The target is a bacterial VapC family toxin from a type II toxin-antitoxin system.

Target sequence: MKTIAIDASVVLKWYLDDESHGSEALTLLNSFVANEIELVAPALLEYEVISGLIIAQRRGRIPEPTLADAISAFQALNIRMEDISALGLRILFYSKKYDRSAYDAAYLAVAEQVKADFITADRALYNAVHNDLNWVKLIQA

Starting nanobody, numbered sequentially along the chain: QVQLVESGGGLVQPGRSLRLSCAASGYTFSVLSFAWYRQAPGKQRELVASITIVGITYYADSVKGRFTISRDNGKNTVYLQMNSLKPEDTAVYYCNVKGSNYWGQGTQVTVSS

Co-folded model of the target and the binder:
Amino acid sequence: MKTIAIDASVVLKWYLDDESHGSEALTLLNSFVANEIELVAPALLEYEVISGLIIAQRRGRIPEPTLADAISAFQALNIRMEDISALGLRILFYSKKYDRSAYDAAYLAVAEQVKADFITADRALYNAVHNDLNWVKLIQA
Amino acid sequence: QVQLVESGGGLVQPGRSLRLSCAASGYTFSVLSFAWYRQAPGKQRELVASITIVGITYYADSVKGRFTISRDNGKNTVYLQMNSLKPEDTAVYYCNVKGSNYWGQGTQVTVSS
């Protein structure tokens, strides 16, 4: 079973439908729910998804009663969360080399550790690294 | 494995209403996004409406204001309320897990005098 690393930009596409590329992100979700792939991320993912959903609700993108449903649906997926405690120097390396935050670098370091492709909808992150890191893929944003 | 069963189609006069249902079984319904598509004879299947797990909806321009998609997570069912039906709405309507190859078998809607 193939393991794929994802970040919050992909997860938020599942809930905050964007017609231009929502079907690519939904394909990953559907494959995961069907047990065709495994998904992995640093535990930071849960914080970033919840924060993104709260912001979307505050800006009127989703109704308040559905916010709790979205958070519960995300948590029910039980995406594999990787511990970064042994990855500090890899996080530092990626952060310095590509001029990215430690948060972005944590996703890169986890994907590297588990030897997984990393799929993101964050074009800035993709553009910063994809020439060197062929395992980083973009879902169109 | 997800199974989708559409119902509620039929023959109706122009201007009348129908409500389509799509009963889903298998995976956890509440984590999936759904769509209604339709296909008229000799035409390509087209997206009619979709709904995300948080209730964000999309409608094709041809049905906007007349059709309403909704979901009931407690009944594992997606609905399409079709008001002010026109002859051009005649088609087989399909329920789909959005972004997947999971389709129902379809239900026929015919709008004619």

All structures and outcomes here are model predictions, not experimental measurements.

## Mutant 1: G99F

Problem: The starting nanobody has no reliably modelled pose, so G99 in its CDR3 has no known contacts. Does G99F improve complementarity with the target?

Solution: Yes, predicted binding improves. F99 rests against the target's helical residues S23 and L26. The ring probably supplies an anchoring surface that glycine lacks. This mutant becomes the working design.

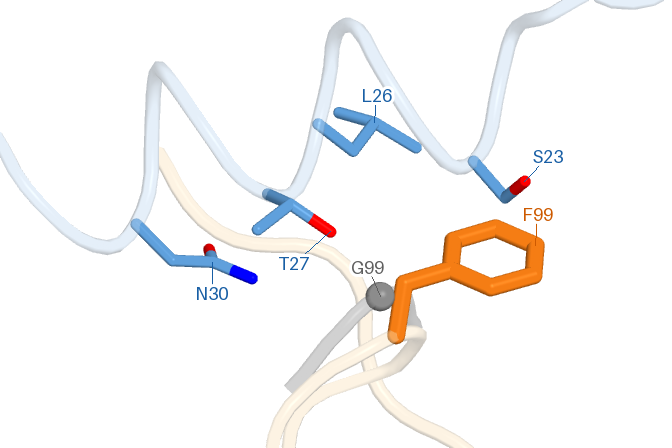
G99F near target S23, L26, T27 and N30, with the old side chain gray, the new one orange and target residues blue. Throughout, dashed lines are the polar contacts of just the one model drawn; some don't hold up in repeat predictions, and the text doesn't count them.

## Mutant 2: F99H

Problem: The binder's F99 lies against target S23 and L26. Would the F99H mutant outcompete the working design?

Solution: No, it is predicted to lose, and the pose becomes uncertain. Histidine's smaller, more polar ring is probably a poorer partner for leucine. F99 stays.

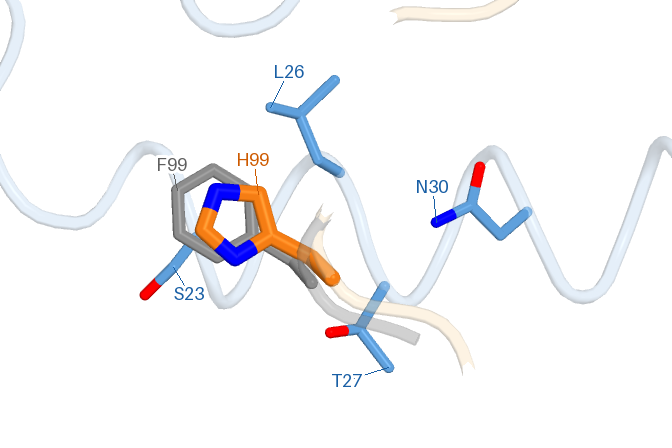
F99H near target S23, L26, T27 and N30.

## Mutant 3: Y102W

Problem: Y102 in CDR3 hydrogen-bonds to target E36. Does Y102W make the nanobody bind better?

Solution: Yes, predicted binding goes up. W102 gives up that hydrogen bond and settles against target N30 and A34. Covering the helix with a broad ring seems to be worth more than the polar contact. W102 joins the working design.

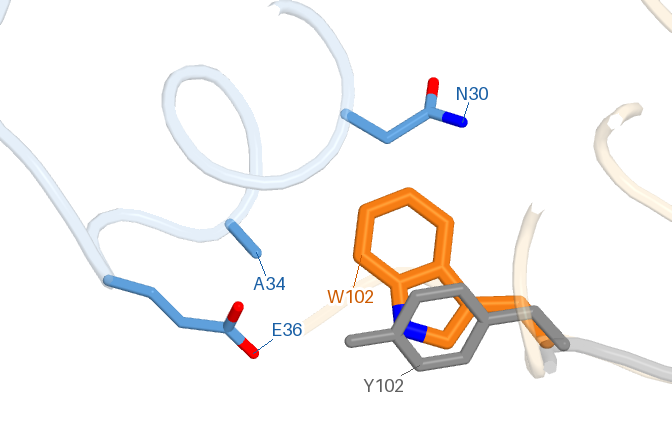
Y102W near target N30, A34 and E36.

## Mutant 4: Y58F

Problem: Y58 in CDR2 leans on the target's loop residue D17 and hydrogen-bonds to it. Does Y58F improve the fit?

Solution: No, predicted binding is about the same. Without the hydroxyl, F58 makes no lasting target contact, which suggests that the tyrosine's interaction adds little. Y58 is kept.

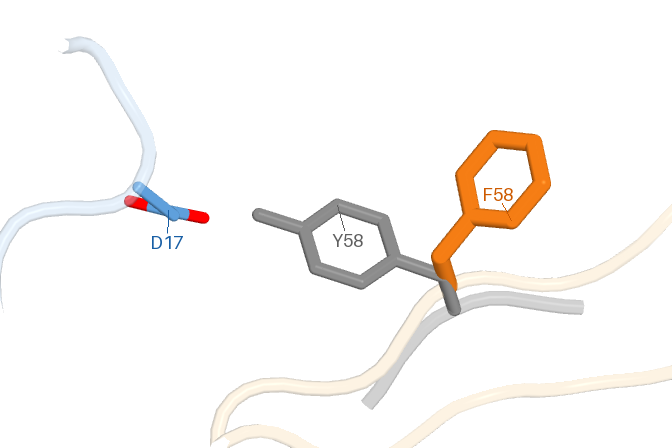
Y58F near target D17.

## Mutant 5: S30R and I53N

Problem: S30 in CDR1 grazes target A73, and I53 in CDR2 packs against target W14 and Y15. Would a mutant with S30R and I53N beat the working design?

Solution: No, it is predicted to lose badly, with no dependable pose. Asparagine may suit the aromatic patch poorly, or arginine may crowd the helix, but the two effects cannot be separated. Neither substitution is kept.

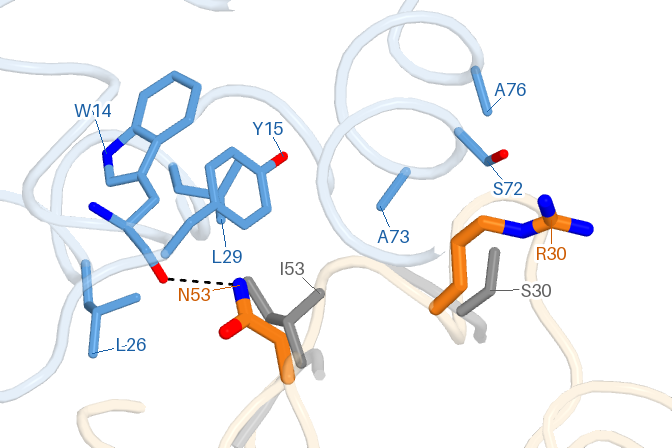
S30R and I53N near target W14, Y15, L26, L29, S72, A73 and A76.

## Mutant 6: W102V

Problem: The binder's W102 covers target N30 and A34. Does W102V strengthen binding?

Solution: No, the modelled binding is weaker. V102 has no persistent target contact. Tyrosine and tryptophan both reach the target from here, so valine is probably too short. W102 remains.

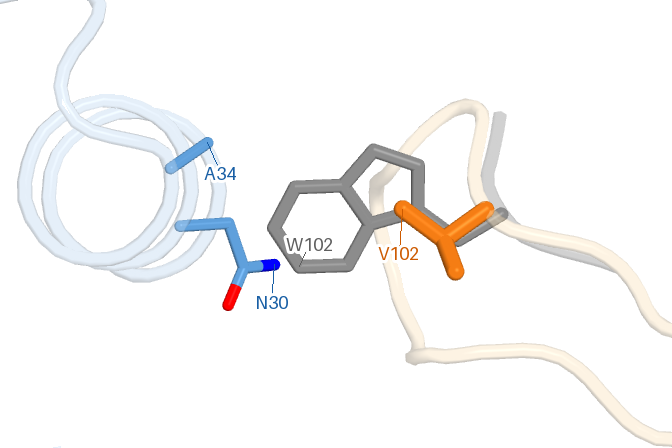
W102V near target N30 and A34.

## Mutant 7: S33M and Y58R

Problem: S33 in CDR1 only brushes target L26, while the binder's Y58 touches and hydrogen-bonds to target D17. Do S33M and Y58R together improve complementarity?

Solution: Yes, predicted binding improves greatly. R58 forms a salt bridge with D17, and M33 still only brushes L26. The charge pair is an appealing explanation, but the gain cannot be assigned to either substitution alone. Both enter the working design.

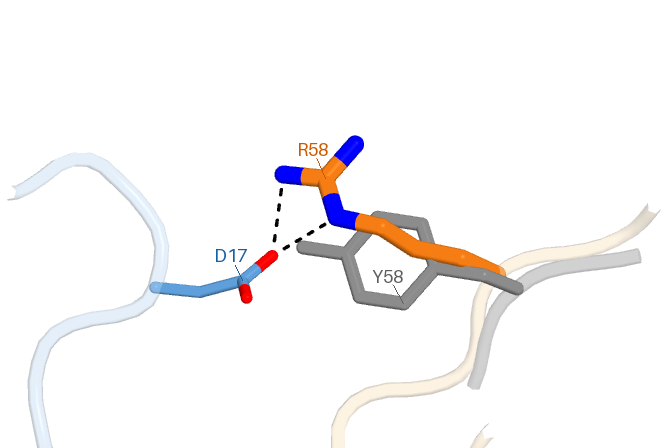
Y58R near target D17.

## Mutant 8: M33V

Problem: The binder's M33 makes only marginal contact with target L26. Would the M33V mutant outcompete the working design?

Solution: No, it would be expected to lose. V33 does pack against L26, so the contacts do not explain the loss. Valine branches close to the backbone and may fit less easily than flexible methionine. M33 stays.

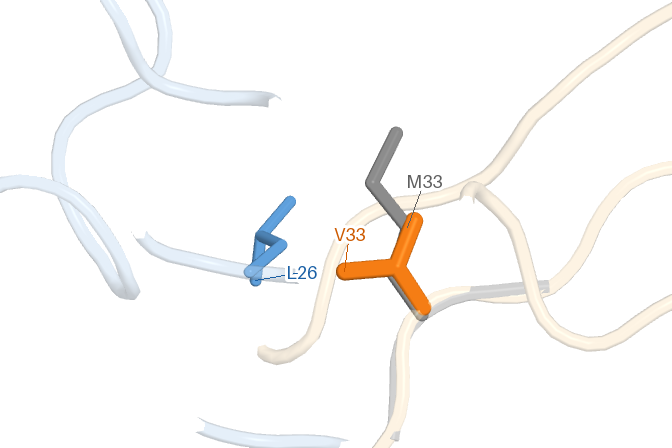
M33V near target L26.

## Mutant 9: L32R

Problem: L32 in CDR1 sits against target V33. Does L32R give tighter binding?

Solution: No, predicted binding is far weaker, and the model no longer places the nanobody with confidence. The likely cause is a long, charged side chain pushed against a nonpolar part of the helix. L32 is retained.

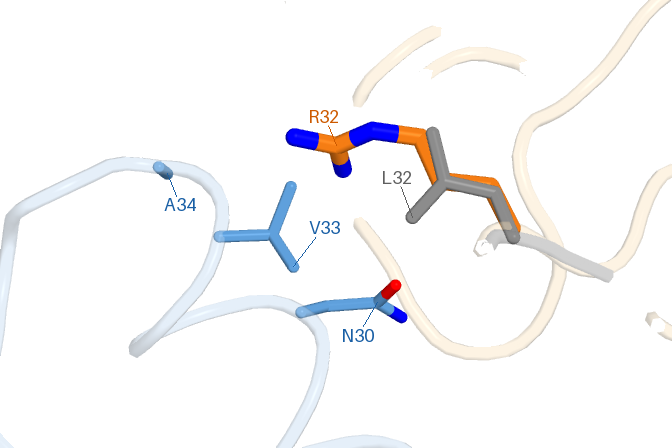
L32R near target N30, V33 and A34.

## Mutant 10: F34Y

Problem: F34 in CDR1 has no stable contact with the target. Does F34Y improve the interface?

Solution: Yes, computed binding improves. Y34 makes no stable contact either, but the binder's L32 now also reaches target L29. The effect is presumably indirect, perhaps through a shift in CDR1. Y34 is carried forward.

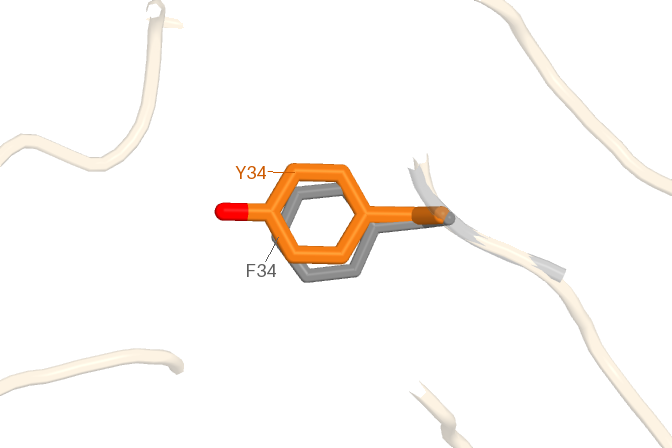
F34Y, with no target residue close enough to be drawn.

## Mutant 11: I56L

Problem: I56 in CDR2 rests on target D17. Would the I56L mutant outperform the working design?

Solution: Plausibly not; they look evenly matched in the prediction. L56 touches target P63 instead, so one packing contact appears to make up for the other. I56 is kept.

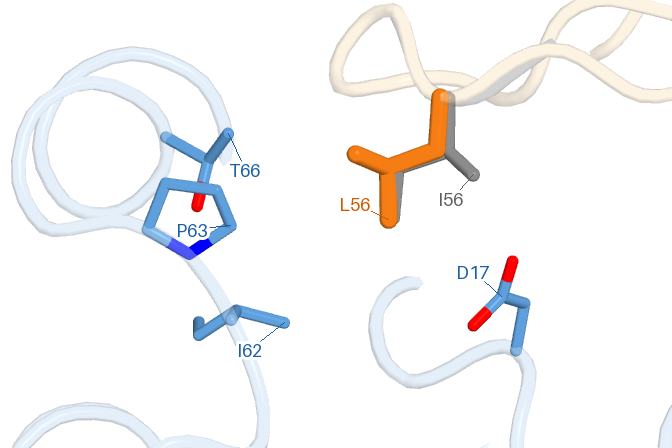
I56L near target D17, I62, P63 and T66.

## Mutant 12: M33I

Problem: The binder's M33 just grazes target L26. Does M33I make the nanobody bind better?

Solution: No, it is predicted to bind far worse. I33 packs against L26, so again the contacts offer no explanation. Isoleucine and valine are both beta-branched, which suggests that bulk next to the backbone is unwelcome here. M33 remains.

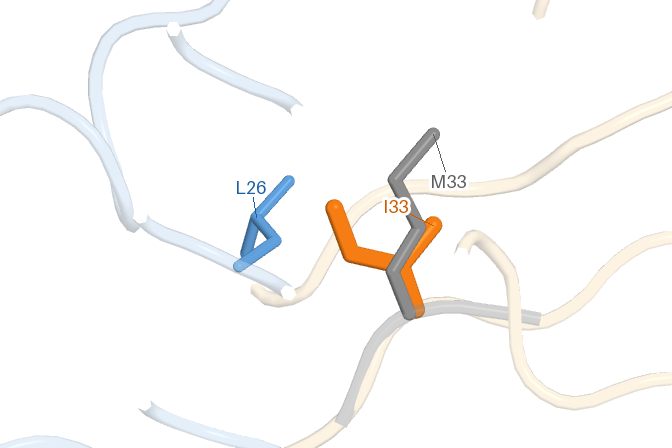
M33I near target L26.

## Mutant 13: R58Y and F99G

Problem: The binder's R58 forms a salt bridge with target D17. Its F99 packs against target S23 and L26 and makes a backbone hydrogen bond to target N30. Do the reversions R58Y and F99G improve complementarity?

Solution: No, predicted binding worsens sharply. Y58 has no lasting target contact, and G99 keeps only the backbone bond. Either the lost charge pair or the lost ring could be responsible, or both. The working design is unchanged.

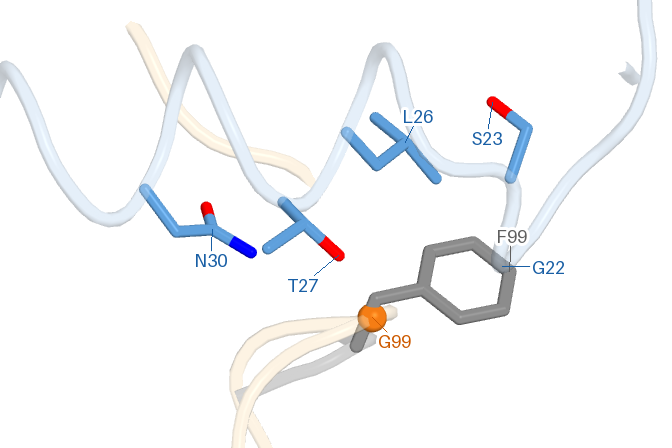
F99G near target G22, S23, L26, T27 and N30.

## Mutant 14: Y27L

Problem: Y27 in CDR1 lies against target V33. Would the Y27L mutant outcompete the working design?

Solution: Probably not; the two are predicted to be about level. L27 makes no consistent target contact, and the binder's L32 loses touch with target L29. Neither contact seems essential, which also casts doubt on the L29 contact as the reason F34Y helps. Y27 stays.

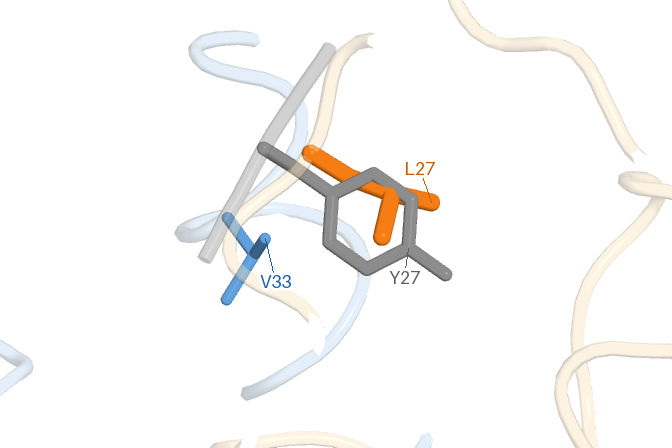
Y27L near target V33.

## Mutant 15: F99G

Problem: The binder's F99 sets its ring against target S23 and L26, and its backbone bonds to target N30. Does F99G alone strengthen binding?

Solution: No, predicted binding drops steeply. G99 keeps the backbone bond but loses the packing, and the binder's L32 slips off target L29. The ring therefore seems to be what matters. Because this substitution causes a large loss by itself, mutant 13 says little about R58. F99 is retained.

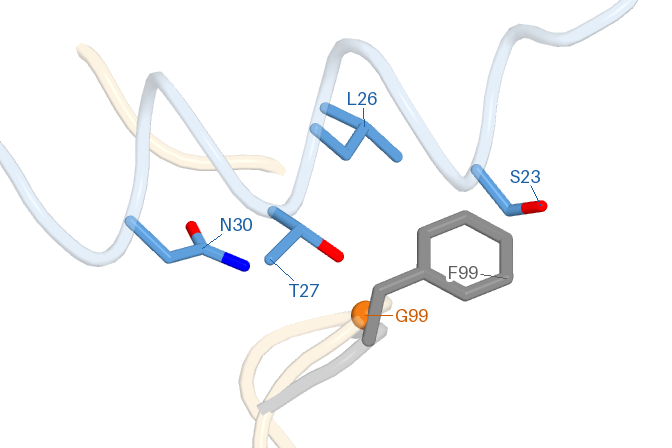
F99G near target S23, L26, T27 and N30.

## What the target wants

The best design is mutant 10, which carries S33M, F34Y, Y58R, G99F and Y102W. It has a confidently modelled interface and is predicted to bind far better than the starting nanobody.

Final sequence: QVQLVESGGGLVQPGRSLRLSCAASGYTFSVLMYAWYRQAPGKQRELVASITIVGITRYADSVKGRFTISRDNGKNTVYLQMNSLKPEDTAVYYCNVKFSNWWGQGTQVTVSS

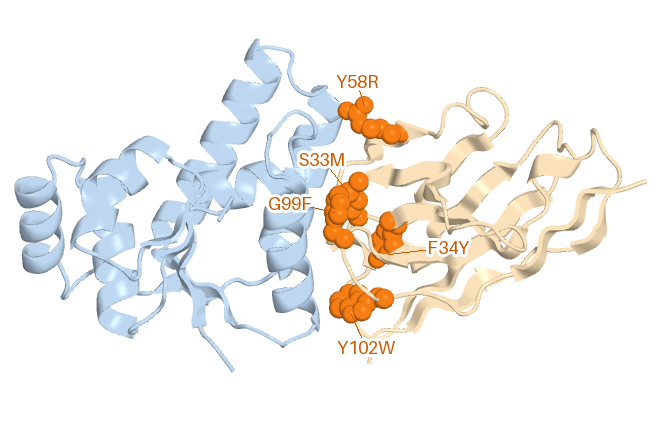
The final complex, with the target pale blue, the binder pale orange and the side chains that differ from the start as orange spheres.

The predictions favor large aromatic and other nonpolar side chains along the target helix that runs from S23 to A34. The best-supported anchor is the binder's F99, on target S23 and L26. The binder's W102 covers target V33 and A34, and its L32 meets target L29 and V33. Target N30 makes backbone hydrogen bonds with the binder's K98 and F99 and touches its S100.

Nonpolar residues also cover the neighboring surface, although these are not tested singly. The binder's I53 lies on target W14 and Y15, its V54 on target Y15, T66, D69 and A70, and its V31 on target A73 and L77. The models also favor the binder's R58, facing target D17, in combination with its M33, and they prefer tyrosine at binder position 34 despite its lack of direct contact. Binder positions 27 and 56 each tolerate leucine.

The predictions argue against glycine or histidine at binder position 99, valine at 102, arginine at 32, beta-branched residues at 33, and the pairing of S30R with I53N.